# Shaping a minibinder against CutA

CutA, the divalent-cation tolerance protein, is a small protein known for its sturdy fold. The site considered here combines strands bearing aromatic and acidic side chains with neighboring loops and helix edges.

Target sequence: MATGGSRKYLLFFVTGPEDHMRELARKLVEEKLAACVNLINGIKSTYWWEGKVSEDTESLLIIKTESSKAQELISFVRSNHPYRVPEVIGLEINTGNPEYLNWILESLNIK

Starting design, a helical minibinder of 90 residues: DEEDKEYLERLRRILEKARRRLEASGGDPETARSIVNFLRLVFKRGAKQGSPEARELYKLIEELEAKGVDYLEIFRRVVELFEELWRAAQ

The two are predicted to dock like this:
Amino acid sequence: MATGGSRKYLLFFVTGPEDHMRELARKLVEEKLAACVNLINGIKSTYWWEGKVSEDTESLLIIKTESSKAQELISFVRSNHPYRVPEVIGLEINTGNPEYLNWILESLNIK
Amino acid sequence: DEEDKEYLERLRRILEKARRRLEASGGDPETARSIVNFLRLVFKRGAKQGSPEARELYKLIEELEAKGVDYLEIFRRVVELFEELWRAAQ
């Protein structure tokens, strides 16, 4: 909660079952928590499961938003995700097309 | 504990939504297969993340699939077991 001028544009990654990720993407935009969400189907998630390396097919959301929405976005994903501990992780966008970044603000109704 | 109750409440809502979807489809086998595949993934992750209820539900799906039980019956058995686990956790 920086005052003054430390606006940050954020990229969030969320993974999960395809149909649920598609529904979540729609909700995030409707709730003005994300300006845009990309859905990528068919990702492979590889991890240790019961002593073996296991693989699942999932989908990935790439979510564009702004720092003032971050806590609410994380809480919304946690409340609307089917997993017990959802993957919802964020990265700061260091640079980008200024007109696109401004569009993120307009889409989120942030002045 | 309170985290487990919150998780089970989310699972309950997920299962109710799946039940309504299957009913709306008229018990379509393709819809049932899609639902069971989705639930298997969800329960697998819950089991990995420490939920004993998700582990039981996951094992049930795996056992029934290995025996060739049809997906409509698998879903019915999952709902029955979940209702038992839900009541035991209250």

All structures and binding outcomes here are computed predictions, not measurements. Each round applied edits to the binder's current lead, initially the starting design, and only a predicted improvement replaced it.

## Helices 1 and 2 across the site

Round 1 combined Y7→L in helix 1 with L41→V in helix 2. Y7 had rested against target R84, and L41 against target P17, D56 and Y83. The variant was predicted to bind much more loosely. L7 still met R84, but V41 only grazed D56 and Y83, suggesting that valine was too short.

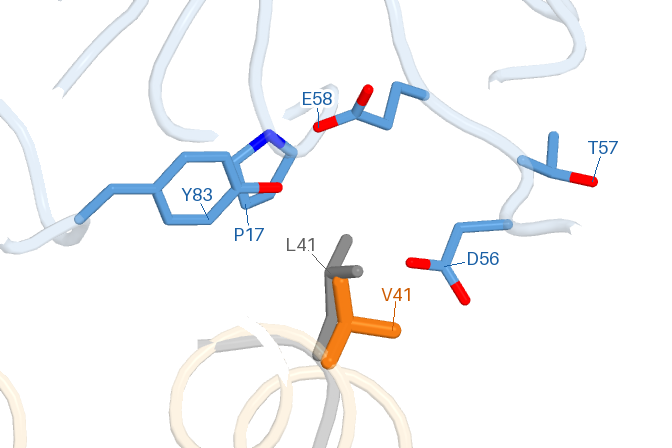
L41→V beside target P17, D56 and Y83, with the old side chain gray, the new one orange and target residues blue. Each close-up shows one of several predicted models, with close polar atoms joined by dashes; the text follows the consensus of the predictions, so the two can differ.

Round 2 paired R10→N with L41→I. In helix 1, R10 had hydrogen-bonded to the backbone of target Y83 and R84, while L41 lay on target P17, D56 and Y83. Versus the current lead, this was probably the weaker binder. N10 bonded to target H81's backbone instead, and I41 kept only Y83, perhaps because its branching fitted less well.

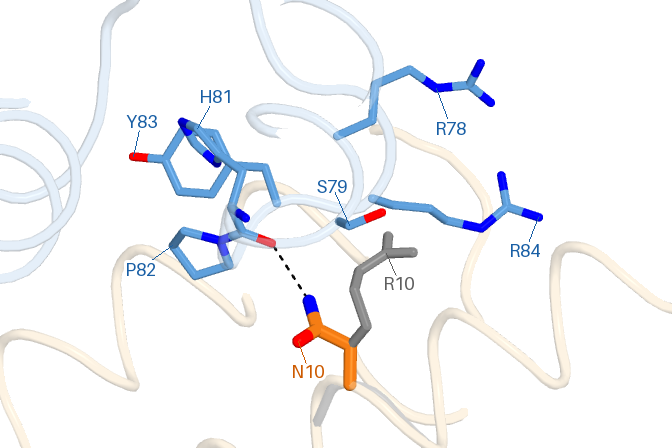
R10→N near target H81, Y83 and R84.

Round 3 made E16→A and K17→E in helix 1. E16 had no steady contact, and K17 formed a salt bridge with target E23. Afterward, predicted affinity was about the same. The bridge disappeared, so it apparently contributed little. Neither edit was kept.

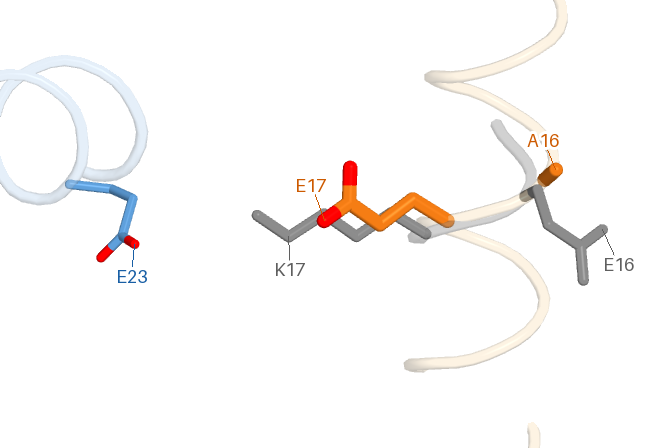
K17→E and E16→A, with target E23.

Round 4 brought V42→F, R45→H and K48→Y in helix 2, plus Y58→L in helix 3. On the target, V42 had touched P82 and Y83, K48 had touched Y47 and W49, and Y58 had touched W49. R45 had lain on target Y47 and Y83 while bridging D56 and E58. The computed verdict was strongly detrimental. No reliable pose emerged, leaving no contacts to explain the loss.

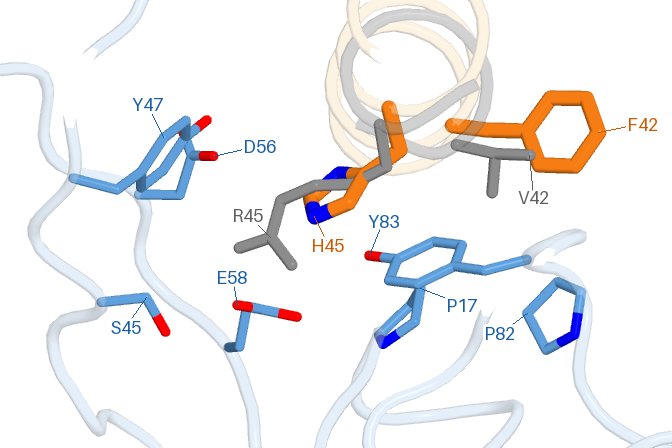
R45→H and V42→F among target Y47, D56, E58, P82 and Y83.

Round 5 joined R10→Y and R45→W, replacing the arginines that bonded to the target's loop backbone and its D56 and E58, respectively. The modelled complex appeared far less stable. Y10 found target N80, H81 and P82. W45 retained the packing on target Y47 and Y83 but lost the salt bridges, suggesting that bulk could not replace charge.

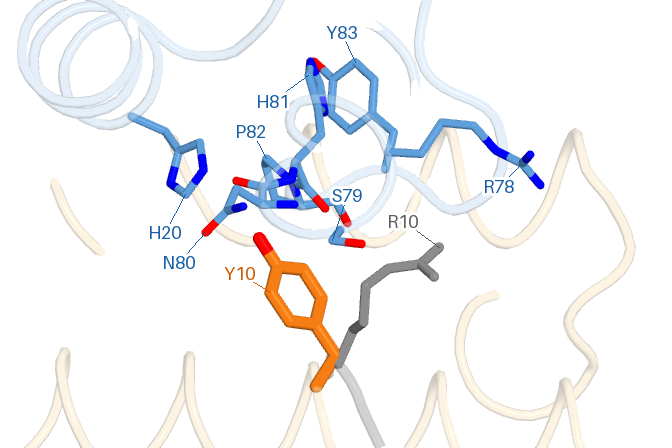
Y10, from R10→Y, beside target N80, H81 and P82.

## Along the strands and the target's P82 loop

Round 6 made F38→L and K44→I in helix 2. F38 had covered target P17 and P82. K44 had hydrogen-bonded to target Y47 and S54, leaned on W49 and bridged D56. The edits compromised predicted affinity. L38 touched P17 and H20, while I44 only packed against Y47 and W49. Losing lysine's polar bonds was a plausible cause.

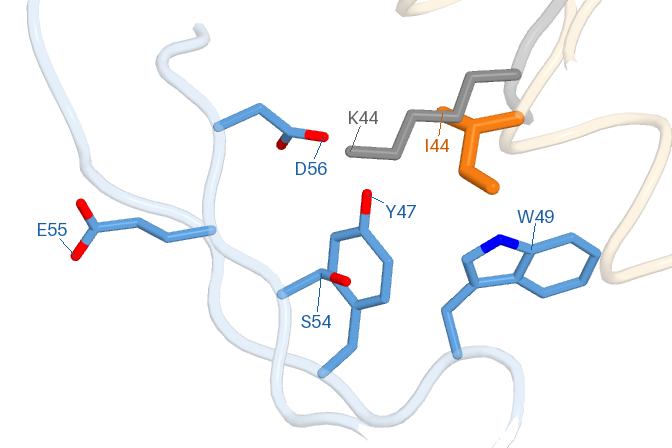
K44→I near target Y47, W49, S54 and D56.

Round 7 combined Y7→F, R10→H, R45→H and, in helix 3, R55→Q. The old residues had engaged, respectively, the target's R84, its loop backbone, its D56 and E58, and its E50. The variant was expected to bind more loosely. F7 stayed on R84 and H10 met target P82. H45 and Q55 offered hydrogen bonds in place of salt bridges, probably a poorer match for acidic partners.

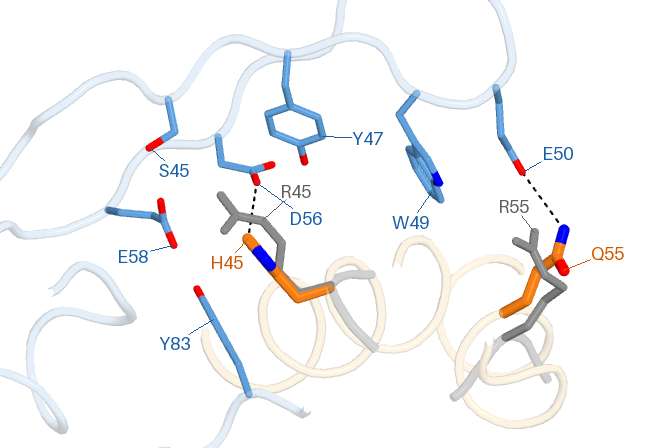
R45→H and R55→Q with target D56, E58 and E50.

Round 8 paired F38→M with Q49→H in helix 2. F38 had touched target P17 and P82, and Q49 had packed and hydrogen-bonded at target R84 and V85. This variant was predicted to be the stronger binder and became the current lead. M38 met P17 and H20, H49 lay on V85 and kept a backbone bond to R84, and binder R21 gained a bridge to target D19. Flexible methionine may have fitted better, although neither edit was tested alone.

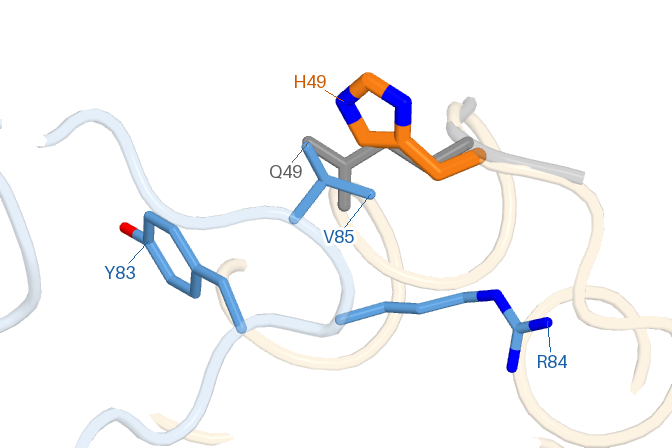
Q49→H beside target R84 and V85.

Round 9 made L41→F and K48→E. L41 had contacted target P17, D56 and Y83, and K48 target Y47 and W49. With these edits, predicted affinity was much lower. F41 left P17 and reached target E58. E48 kept its aromatic neighbors but brought negative charge near D56, which probably repelled it.

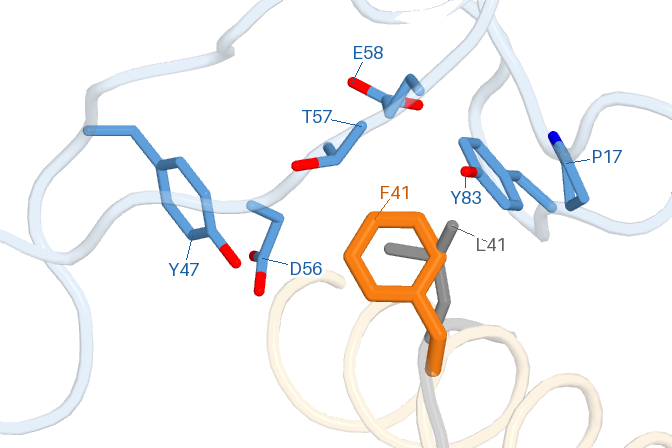
L41→F among target P17, D56, E58 and Y83.

## Helix 1 and target R84

Round 10 introduced D4→A and Y7→K. D4 had formed a salt bridge with target R84, against which Y7 packed. The modelled verdict was heavily detrimental. A4 lost the bridge and K7 placed positive charge beside the arginine, likely turning attraction into repulsion.

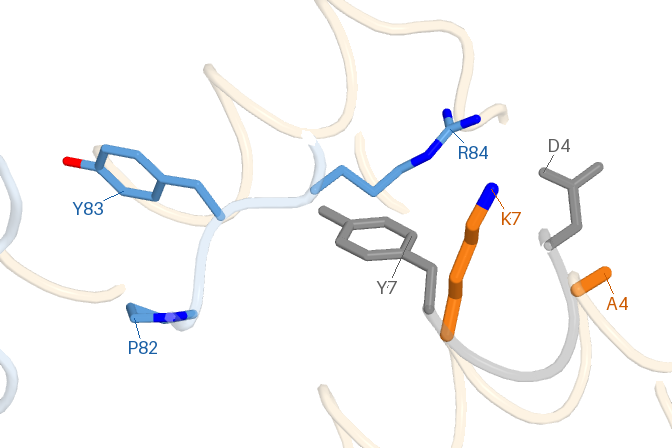
Y7→K and D4→A near target R84.

Round 11 combined Y7→K, R10→Q, L41→A and V42→A. Y7 had met target R84, R10 now engaged target R78, H81 and P82, and L41 and V42 covered the patch around target P82 and Y83. The predicted complex appeared far less stable. It had no dependable pose, so the loss could not be traced to any one edit.

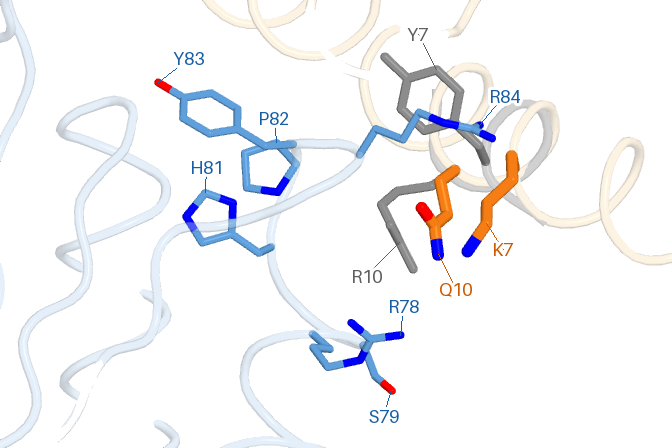
R10→Q and Y7→K laid onto the earlier design's pose, near target R78, H81, P82 and R84.

Round 12 made D4→E and I14→V in helix 1, where D4 had bridged target R84 and I14 had touched target P82. The pair boosted predicted affinity, giving a new current lead. Both contacts persisted, while binder Y7 gained target Y83 and binder R10 shifted its packing from P82 to target S79. A longer acid and a smaller hydrophobic residue may together have let the helix settle better.

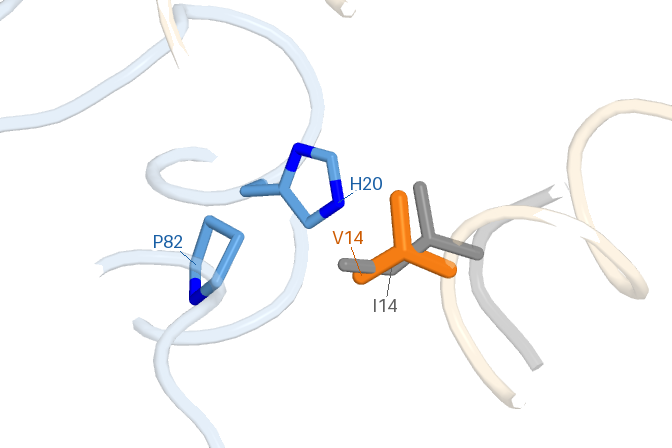
I14→V near target H20 and P82.

Round 13 paired Y7→L with R55→H. Y7 had spanned target Y83 and R84, and R55 had bridged target E50. The variant was predicted to bind far more loosely. L7 lost Y83, binder E4 lost its bridge to R84, and H55 only hydrogen-bonded to E50. As in round 1, leucine seemed a poor substitute for the ring.

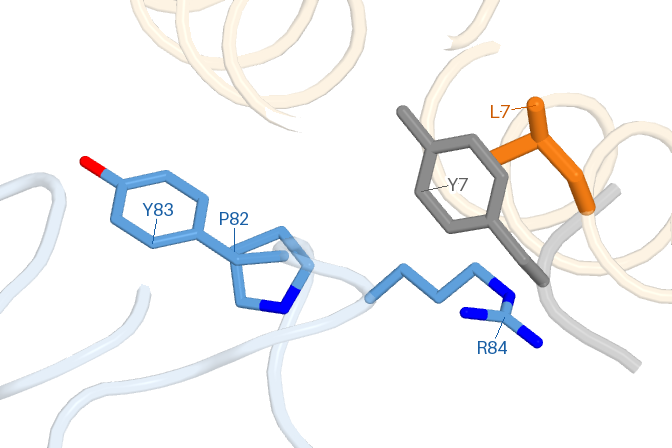
Y7→L beside target Y83 and R84.

Round 14 made K17→S, at the bridge to target E23, and R76→E, at a helix 4 position without steady contact. Versus the current lead, this was probably an equally good binder, and it was not carried forward. Neither new residue held the target, again suggesting that the E23 bridge was dispensable.

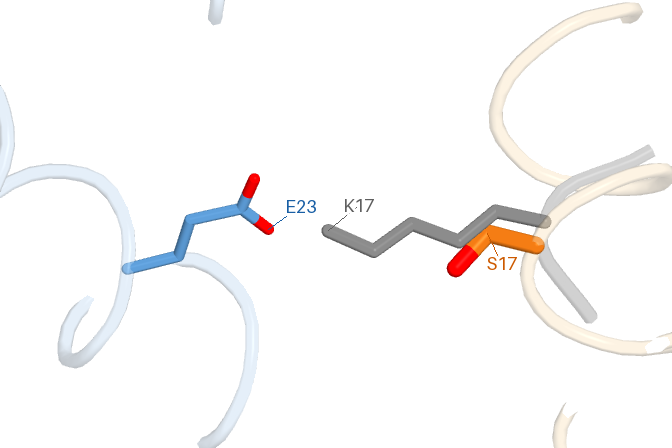
K17→S with target E23.

## The target's loop backbone and aromatic patch

Round 15 brought Y7→D, R10→K, V14→I and K48→D. On the target, Y7 had touched Y83 and R84, R10 had engaged S79 and the backbone of H81 and Y83, V14 had met P82, and K48 had lain on Y47 and W49. Afterward, computed affinity was far lower. D7 bridged R84, but binder E4 no longer did. K10 bonded to the backbone of target R78 and H81, I14 kept P82, and D48 lost Y47. The short acids probably sacrificed useful packing.

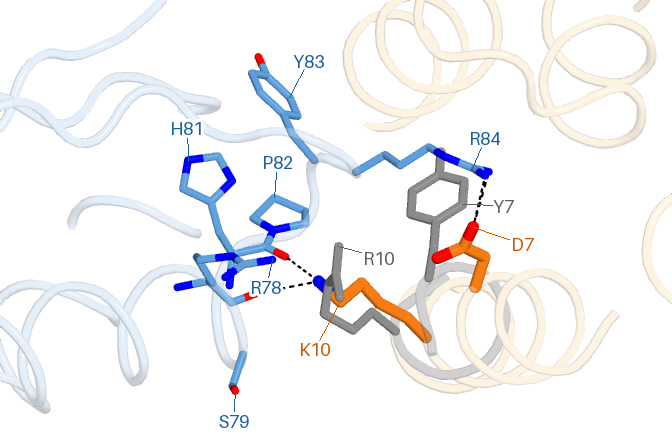
R10→K and Y7→D near target R78, H81, Y83 and R84.

Round 16 combined Y7→R, R10→N, R13→I and R45→E. Y7 and R10 had held the target loop around Y83, helix 1's R13 had grazed target S79, and R45 had bridged target D56 and E58. The predicted verdict was severely detrimental. R7 set like charge beside target R84, N10 and I13 had no steady contacts, and E45 left the acids for target Y83, R84 and V85. Mismatched charges likely contributed.

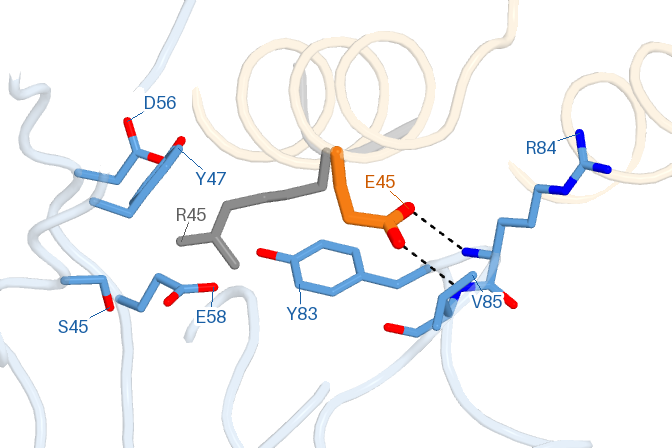
R45→E with target D56, E58, Y83, R84 and V85.

Round 17 made E4→W and R10→D. E4 had bridged target R84, and R10 had contacted target S79, H81 and Y83. The modelled complex appeared much less stable. Neither replacement made steady contact. Tryptophan cannot form a salt bridge, and aspartate presumably could not donate the hydrogen bonds arginine had offered the backbone.

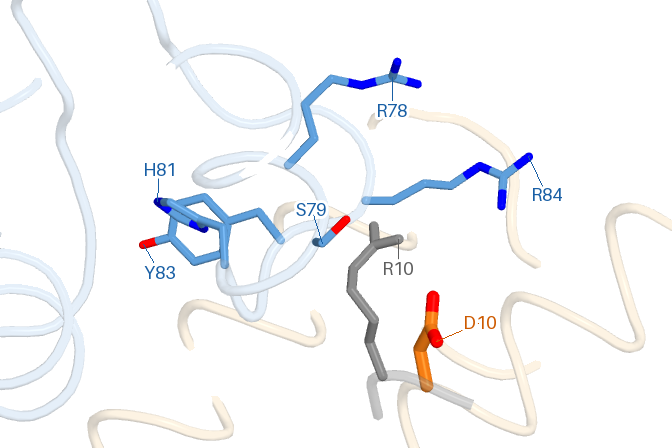
R10→D near target S79, H81 and Y83.

Round 18 combined K17→S, K48→L, E65→L in helix 3 and W86→Y in helix 4. K17 had bridged target E23, K48 had rested on target Y47 and W49, and the other two had no steady contacts. The set boosted predicted affinity and was kept. Only L48 touched the target, retaining both aromatic partners. Leucine plausibly suited those rings, but its contribution was not isolated.

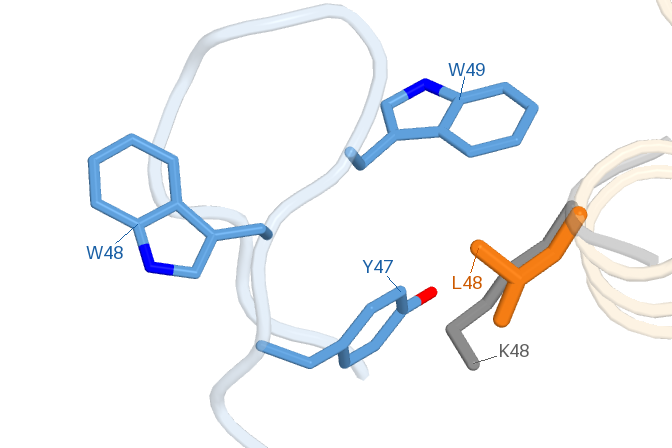
K48→L beside target Y47 and W49.

## What CutA asks of a binder

The best design came from round 18 and carried D4→E, I14→V, K17→S, F38→M, K48→L, Q49→H, E65→L and W86→Y. It was predicted to bind far better than the start, with a confidently modelled interface.

Final sequence: DEEEKEYLERLRRVLESARRRLEASGGDPETARSIVNMLRLVFKRGALHGSPEARELYKLIEELLAKGVDYLEIFRRVVELFEELYRAAQ

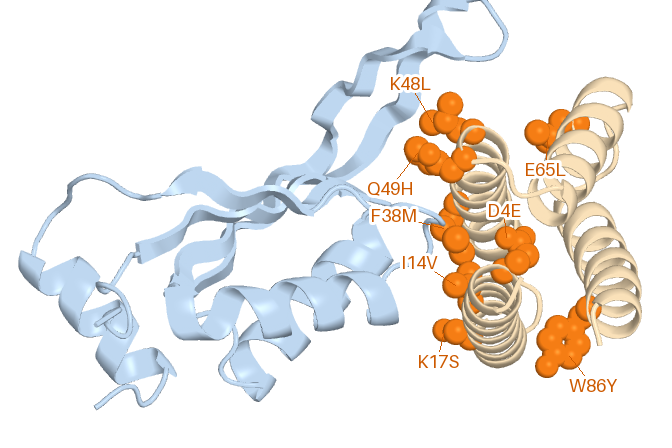
The final complex, with the target pale blue, the binder pale orange and side chains differing from the start as orange spheres.

Because edits came in groups, individual preferences remain inferences. In binder helix 1, the predictions favor an acid at position 4 for target R84, tyrosine at 7 across target Y83 and R84, arginine at 10 for the loop backbone, and a small hydrophobic residue at 14 against target P82.

In helices 2 and 3, they favor M38, L41 and V42 over the target's P17, P82 and Y83 patch, with L48 on target Y47 and W49, and H49 by target R84 and V85. Binder K44, R45 and R55 supply positive charge for target D56, E58 and E50, whereas position 17 appears tolerant.

The predictions argue against positive charge at binder position 7, acids at 10, 45 or 48, reshaping L41, and giving up the salt bridges to target R84, D56 and E58.